Mutational analysis of a minibinder against a SAM domain-containing protein

The target is a SAM domain-containing protein from Clupeocephala.

Target sequence: MADLEINPKNKKQRTQLDDTAPSGLPVDENHFLSGNPAHWSVEEVCQFISSLQGCEDLASQFLSQEIDGQALMLLKEEHLMSTMNIKLGPALKICASINSLKD

Starting binder sequence: MEEPTLESIRAIPEQYPDPEEAKRVLLEEAQEFLERLAAAGAEAEEEEASSELFPLYLEITRIVRRARS

Predicted structure:
Amino acid sequence: MADLEINPKNKKQRTQLDDTAPSGLPVDENHFLSGNPAHWSVEEVCQFISSLQGCEDLASQFLSQEIDGQALMLLKEEHLMSTMNIKLGPALKICASINSLKD
Amino acid sequence: MEEPTLESIRAIPEQYPDPEEAKRVLLEEAQEFLERLAAAGAEAEEEEASSELFPLYLEITRIVRRARS
């Protein structure tokens, strides 16, 4: 334990927003992604996670765990939180986004 | 009920004396197992039984990559 207080002013909360003016229609850079997410490569899954607001930092974990599209379809919030140590907020966002793909 | 397991996939190299045949069988069995895991996950929706599919899928995928390298 550090005798130094780790400290509150050391805690940087990034609440700034990106001024993205993309088209409202989602012809995004993930457009090469197969229409069936279950066939996505590990890199395509990584790009998908990177595109989620607040989850950019997590994309490397998906890459290092070699999560491809089929693994992504099997992924549940309990895996995100317990196995990958992802916090509840991002975990729920990732799961909601994955469920949107299954529709 | 008796599905391929991580253990059964790991045992394939020991069951086949010819390394090329062992590799081919492992890749075929692993691929079928991965497809069944993906299908089971899609059908299970939110069942607790499906929570074990993800770690199995990852481990089999790693075995496949090592066999192909």
């Amino acid at each position: 334990m550090a005798d130094l207080e780790i400290n509150p002013k050391n805690k940087k909360q990034r609440t700034q927003l990106d001024d993205t003016a993309p088209s409202g229609l989602p012809v995004d850079e993930n457009h090469f992604l197969s229409g069936n997410p279950a066939h996505w490569s590990v890199e395509e899954v990584c790009q998908f996670i990177s595109s989620l607001q607040g989850c950019e930092d997590l994309a490397s974990q998906f890459l290092s765990q070699e999560i491809d599209g089929q693994a992504l379809m099997l992924l549940k919030e309990e895996h995100l939180m317990s196995t990958m140590n992802i916090k509840l907020g991002p975990a729920l966002k990732i799961c909601a986004s994955i469920n949107s793909l299954k529709d | 009920m008796e599905e391929p397991t991580l253990e059964s996939i790991r045992a394939i190299p020991e069951q086949y004396p010819d390394p090329e045949e062992a590799k081919r069988v492992l890749l075929e069995e692993a691929q079928e197992f991965l497809e069944r895991l993906a299908a089971a996950g899609a059908e299970a929706e939110e069942e607790e039984a499906s929570s074990e599919l993800f770690p199995l899928y990852l481990e089999i995928t790693r075995i496949v990559r090592r066999a192909r390298s």

Every structure and binding outcome described here comes from computation, and none has been measured.

The first variant, Leu53Arg/Arg62Tyr, is predicted to be deleterious relative to the starting design. In that design, binder Leu53 rests against target Leu74 and binder Arg62 hydrogen bonds to target Gln65, both from the third helix. The variant cannot be placed reliably on the target. A charge beside a nonpolar residue and the loss of a flexible hydrogen bond donor are both plausible causes, and the starting design remains the current lead.

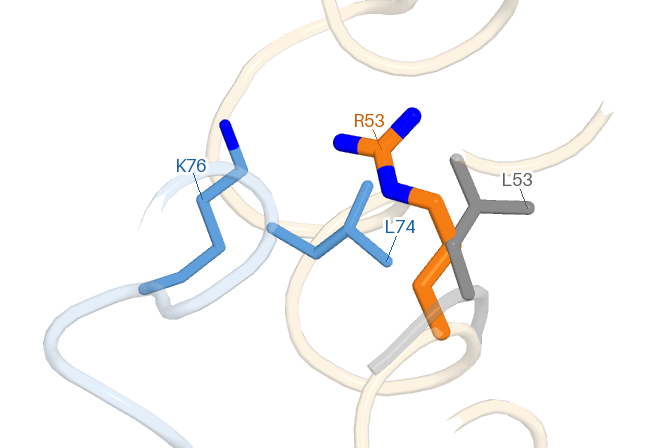
Leu53Arg laid onto the earlier pose near target Leu74 and Lys76, with the old side chain in gray, the new one in orange and target residues in blue. The close-ups each come from a single predicted structure, whose polar contacts are dashed; only those that persist from model to model count as bonds in the text.

With Glu32Arg, predicted binding is unchanged. Neither side chain at this position in the second helix makes steady contact with the target, which probably explains why a charge reversal is tolerated. A hydrogen bond appears between binder Tyr57 and target Gln70 without evident benefit, and the mutation is not retained.

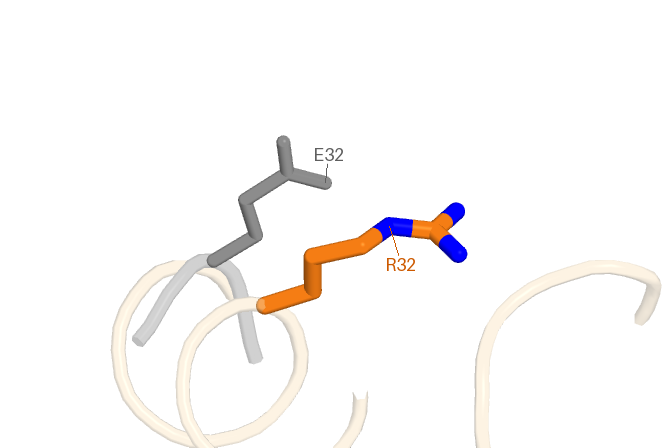
Glu32Arg, with no target residue close enough to be drawn.

Arg10Lys/Ser50Gly is predicted to be neutral and is also set aside. Position 10, in the binder's first helix, has no lasting contact with the target as either basic residue. Position 50, in the third helix, only grazes target Lys76 as serine or glycine, so in this pose there is little to lose.

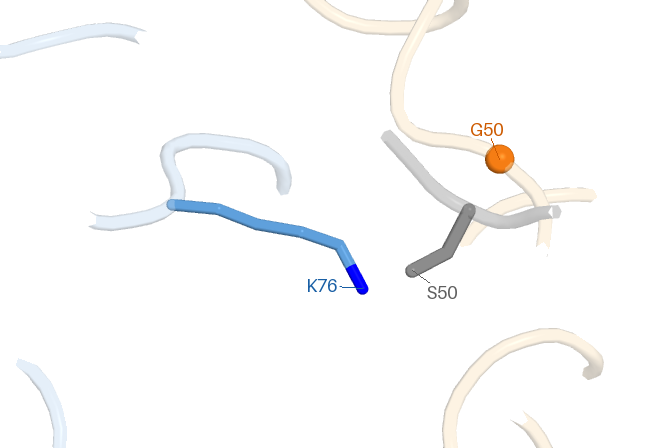
Ser50Gly beside target Lys76.

The modelled interface deteriorates with Phe54Leu/Leu58Ser. Binder Phe54 lies against a largely nonpolar patch formed by target Ile67, Ala71, Leu74, Leu75 and His79, while Leu58, a helical turn away, also covers Ile67. The variant yields no dependable pose and is discarded. Both mutations shrink a hydrophobic side chain, which probably leaves the patch poorly covered, although their effects cannot be separated.

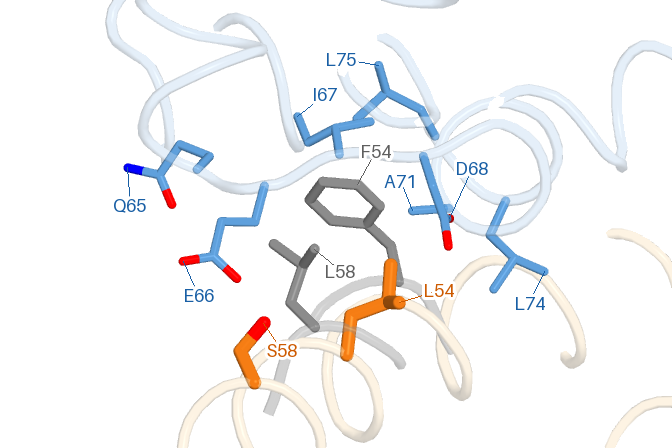
Phe54Leu/Leu58Ser laid onto the earlier pose, near target residues including Ile67, Ala71, Leu74 and Leu75.

Gly41Leu is predicted to be strongly beneficial and becomes the current lead. Gly41, in the binder's second helix, only brushes target Leu74, and the leucine makes similarly light contact with Leu74, Lys76 and His79. The larger changes occur elsewhere. Binder Ser50 now hydrogen bonds to target His79 through both side chain and backbone, and binder Glu47 packs against target Glu78. Meanwhile, binder Ser51 gives up its backbone bond to His79, and Leu53 and Phe54 no longer pack against Leu74. The leucine's own contacts hardly explain the gain; it may instead steady the helix or settle the binder into a better position.

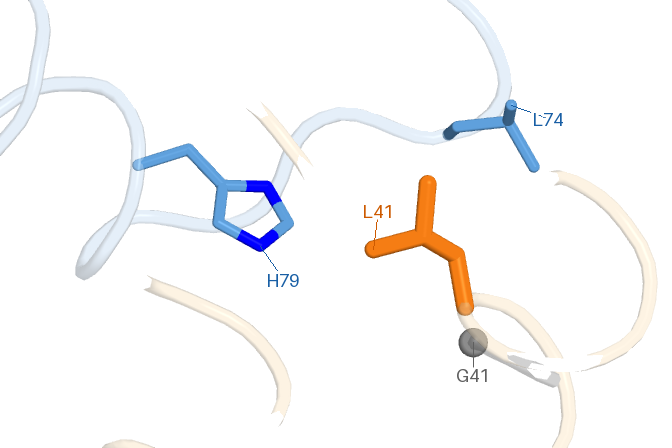
Gly41Leu near target Leu74 and His79, with the old binder laid onto the new pose.

Leu27Ser/Arg62Ser sharply reduces predicted binding and is not carried forward. In the current lead, binder Arg62 hydrogen bonds to the side chain and backbone of target Gln65 and lies along Glu66, whereas the short serine scarcely reaches Glu66. That loss is a plausible cause. However, although position 27 makes no steady target contact, a serine in place of leucine there could also loosen the binder's fold.

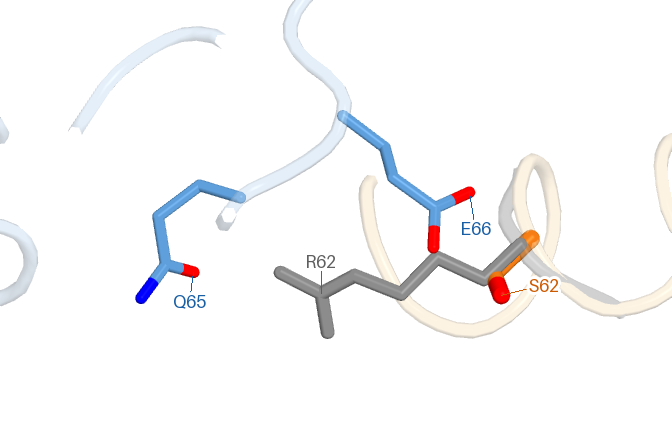
Arg62Ser beside target Gln65 and Glu66.

Ser50Asp is predicted to be strongly deleterious. The hydrogen bonds from binder Ser50 to target His79 disappear, and the aspartate brings a negative charge close to target Glu78. Binder Glu47 also leaves Glu78, and Phe54 loses its packing against target Ile67, suggesting that repulsion disturbs the wider interface. The serine is kept: a position that tolerated glycine in the starting pose appears to matter now that it engages His79.

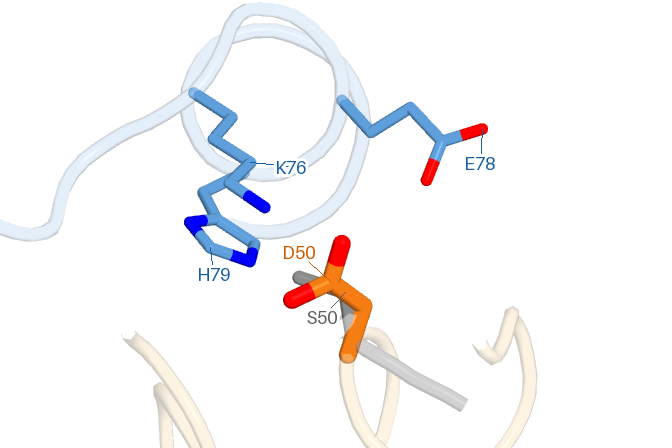
Ser50Asp among target Lys76, Glu78 and His79.

Predicted binding also falls steeply with Tyr57Gln. The ring of binder Tyr57 covers target Ala71 and Leu74 in the current lead, and with glutamine no reliable complex is obtained. A flexible, polar side chain is probably a poor substitute for a broad aromatic face on this nonpolar surface. The current lead stands.

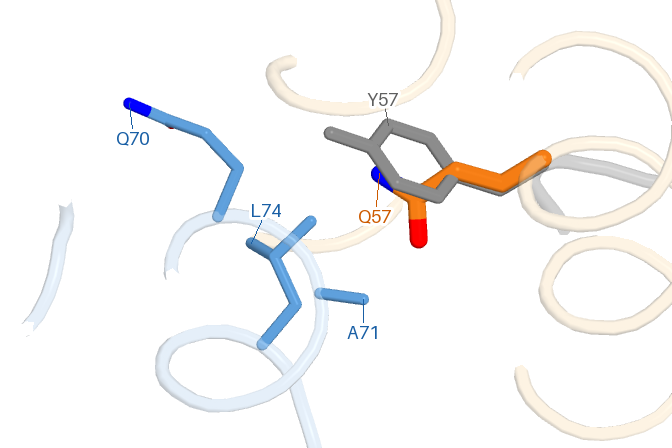
Tyr57Gln laid onto the earlier pose near target Gln70, Ala71 and Leu74.

With Ser51Gly, the modelled interface deteriorates, and the mutation is dropped. Binder Ser51 sits at the margin of target Glu78, His79 and Ser82, and the glycine is equally peripheral to Ser82 and Thr83. Binder Ser50 even gains a hydrogen bond to Glu78, so the contacts do not account for the result. Glycine's tendency to destabilize helices is one possible explanation.

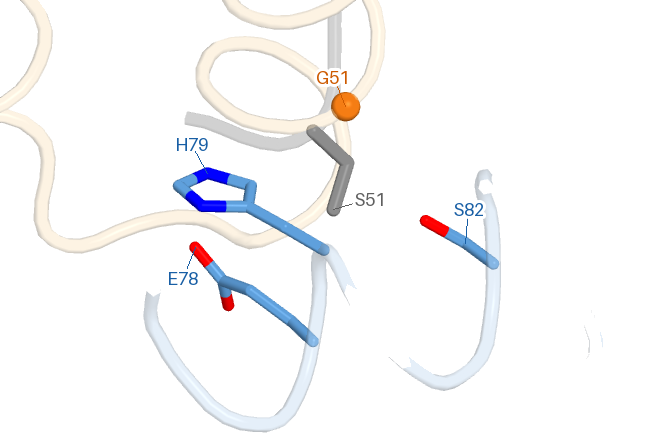
Ser51Gly near target Glu78, His79 and Ser82.

Glu47Arg/Pro55Glu improves predicted binding and, together with Leu41, forms the new current lead. Both positions lie in the binder's third helix. Glu47 had placed a like charge beside target Glu78; the arginine preserves the packing there and forms a salt bridge. Pro55 had made only glancing contact with target Thr83, whereas the glutamate packs against it and accepts a hydrogen bond. Binder Ser50 also gains a bond to Glu78. Relief of repulsion, the new polar contacts and removal of a proline from a helix could all contribute, and this variant does not distinguish among them.

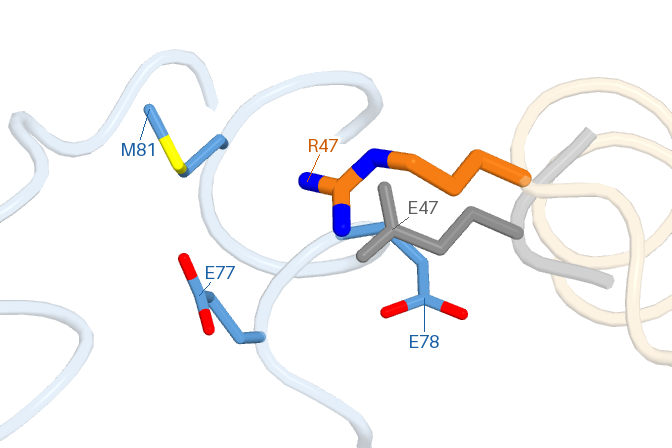
Glu47Arg near target Glu77, Glu78 and Met81.

Ser51Val is predicted to be neutral and is not adopted. Binder Ser51 now hydrogen bonds to target Ser82, and valine exchanges that bond for packing against Glu78 and Ser82, while binder Leu41 gains packing against target Leu74. Considered alongside the glycine variant, this suggests that a small side chain is useful at position 51 but need not be polar.

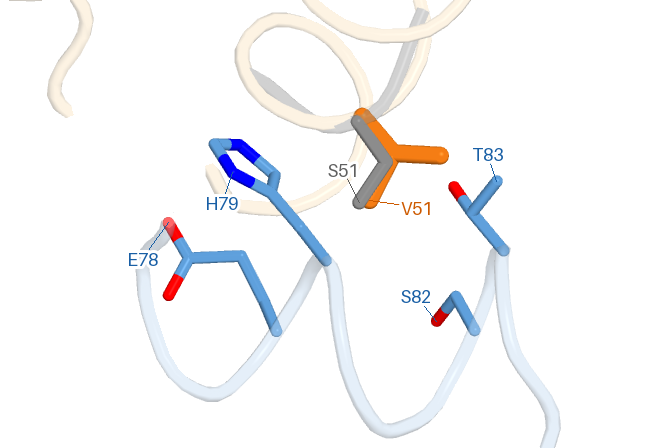
Ser51Val among target Glu78, His79, Ser82 and Thr83.

Tyr57Phe leaves predicted binding essentially unchanged. The phenylalanine still covers target Ala71 and Leu74 and additionally touches Gln70, and binder Leu41 again packs against Leu74. The hydroxyl therefore seems dispensable, and the contrast with glutamine points to the ring as the useful feature. The current lead keeps its tyrosine.

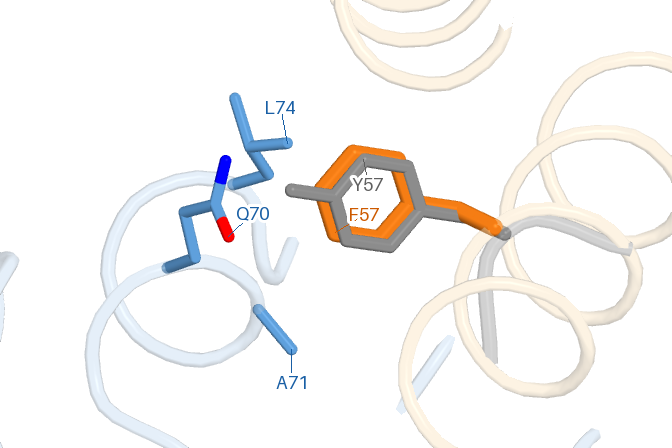
Tyr57Phe against target Gln70, Ala71 and Leu74.

The modelled interface deteriorates markedly with Ser50Asn/Glu55Gln, which is rejected. Binder Ser50 had hydrogen bonded to target Glu78 and His79, but the asparagine is left in only faint contact with His79. Gln55 still packs against target Thr83 without the glutamate's hydrogen bond. Elsewhere, binder Ala38 loses its packing with target Leu74, Arg47 its packing with Glu78, and Ser51 its bond to Ser82. Binder Leu41 gains packing with Leu74, but binder Glu46 comes close to the like-charged target Glu77. Either mutation could be responsible, and together they suggest that polarity alone does not preserve hydrogen bonds that depend on geometry.

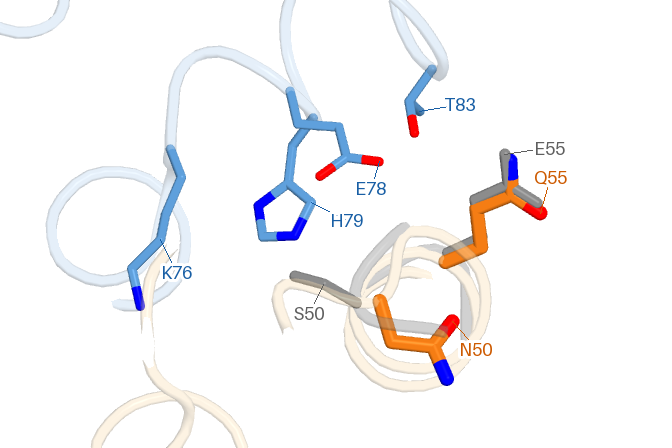
Ser50Asn/Glu55Gln near target Lys76, Glu78, His79 and Thr83.

Leu58His is predicted to be highly deleterious. Binder Leu58 packs against target Ile67, and the histidine variant has no well-defined bound pose. A rigid, polar ring probably fits this aliphatic contact poorly, a reading consistent with the earlier variant that included serine here. Leucine is retained.

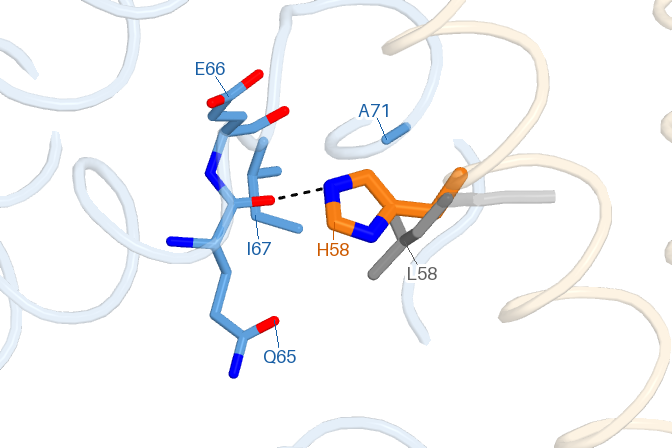
Leu58His near target Gln65, Glu66, Ile67 and Ala71.

Predicted binding is unchanged by Arg47Pro. The proline still packs against target Glu78 but cannot form the salt bridge, and binder Leu41 picks up packing against target Leu74. Proline may be tolerated because the position is near the start of the helix. The salt bridge thus appears inessential, so the earlier gain may have come from removing Glu47, from Pro55Glu, or from both. Arginine stays in the current lead.

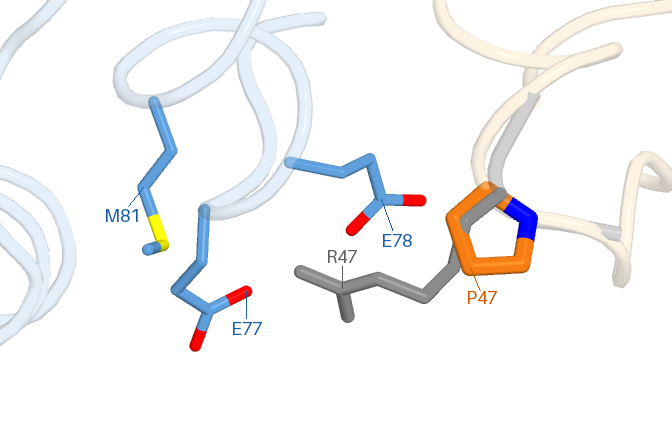
Arg47Pro near target Glu77, Glu78 and Met81.

Ser51Leu/Tyr57Ser causes a large drop in predicted binding and is not kept. The mutations remove the hydroxyl of binder Ser51 that bonds to target Ser82 and the ring of Tyr57 that covers target Ala71 and Leu74, and no trustworthy pose results. Given the glutamine variant at position 57, loss of the ring may be sufficient, so little can be concluded about leucine at position 51.

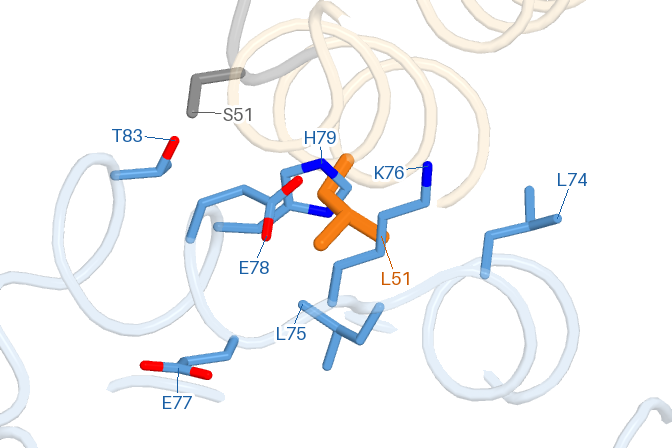
Ser51Leu laid onto the earlier pose, near target residues including Glu78, His79 and Thr83.

Leu41Gln is predicted to be strongly deleterious, leaving the current lead in place. Binder Leu41 makes a backbone hydrogen bond to target Lys76, while the glutamine instead packs against target Leu74 and bonds to its backbone. These new contacts evidently do not compensate. Since glycine and glutamine both fare much worse than leucine, a nonpolar side chain of some bulk may be needed to seat this part of the binder.

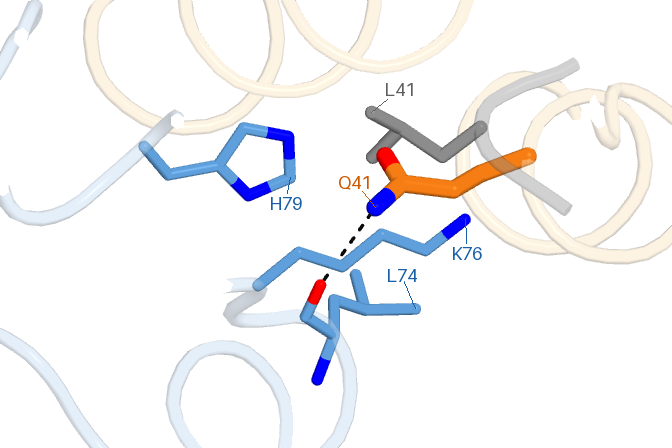
Leu41Gln near target Leu74, Lys76 and His79.

With Ser50Val/Ser51Arg, predicted binding is greatly reduced, and neither mutation is retained. Valine at binder position 50 touches target His79 but loses the serine's hydrogen bonds to it and to Glu78. Arginine at position 51 loses the bond to target Ser82 and only skims Thr83, and binder Arg47 no longer packs against Glu78. The result agrees with a need for serine at position 50 in this pose, although the bulky arginine may share responsibility.

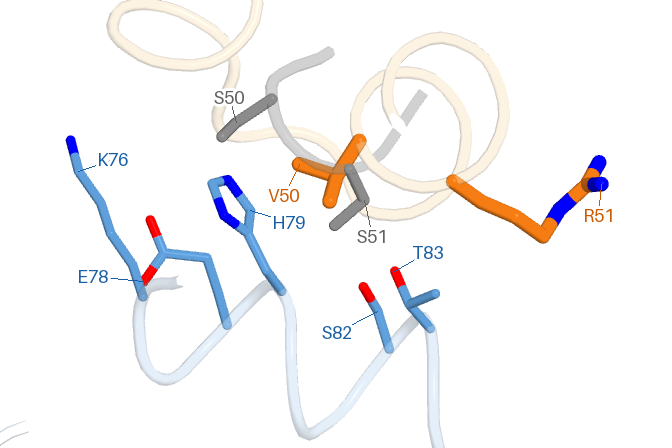
Ser50Val/Ser51Arg near target Lys76, Glu78, His79, Ser82 and Thr83.

Leu41Asn/Arg65Asp makes the modelled interface deteriorate severely, and no reliable pose is found. In the current lead, binder Leu41 bonds through its backbone to target Lys76, and binder Arg65 forms salt bridges with target Glu66 and Asp68. An aspartate would be expected to repel that acidic loop, while asparagine makes position 41 polar, as the poorly performing glutamine did. Either change could explain the outcome, and both are discarded.

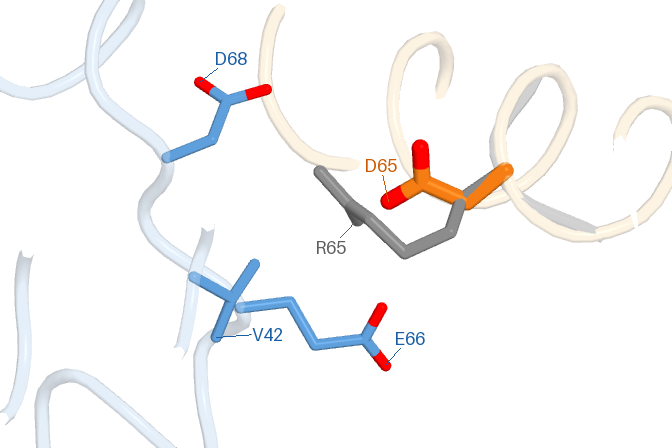
Arg65Asp laid onto the earlier pose near target Val42, Glu66 and Asp68.

The best design overall is therefore Gly41Leu/Glu47Arg/Pro55Glu. Its predicted binding is greatly improved over the starting design, and its interface is modelled with confidence.

Final binder sequence: MEEPTLESIRAIPEQYPDPEEAKRVLLEEAQEFLERLAAALAEAEEREASSELFELYLEITRIVRRARS

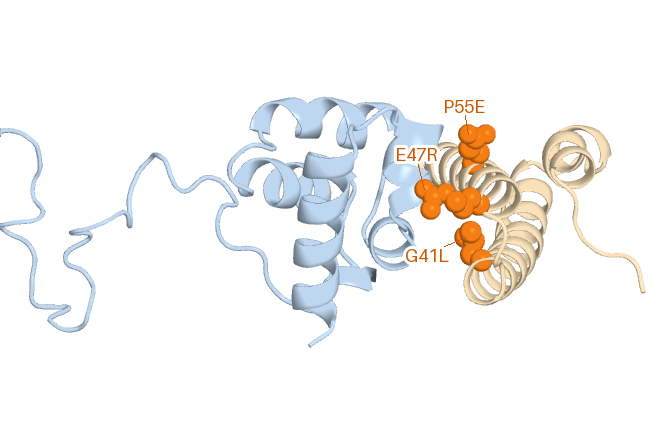
The final complex, with the target in pale blue, the binder in pale orange and the side chains that differ from the start as orange spheres.

The predictions favor a binder that covers the target's nonpolar patch at Ile67, Ala71, Leu74 and Leu75, chiefly from its third helix. Binder Phe54 lies at the center of this patch, flanked by an aromatic ring at position 57, either tyrosine or phenylalanine, and by leucine at position 58. From the second helix, Ala38 rests against target Leu74, and leucine is clearly preferred at position 41, which joins binder Ala44 in backbone hydrogen bonding to target Lys76. Polar replacements at positions 41, 57 and 58 are best avoided.

Around this core, the predictions favor matched polar groups. Binder Ser50 suits target Glu78 and His79, position 51 accepts serine or valine but is worse as glycine, and Glu55 pairs with target Thr83. Acidic residues facing Glu78 appear unfavorable, although position 47 need not be positively charged. At the other end of the helix, binder Arg62 and Arg65 complement target Gln65, Glu66 and Asp68, and they are worth preserving, with the caveat that each was changed only alongside another mutation.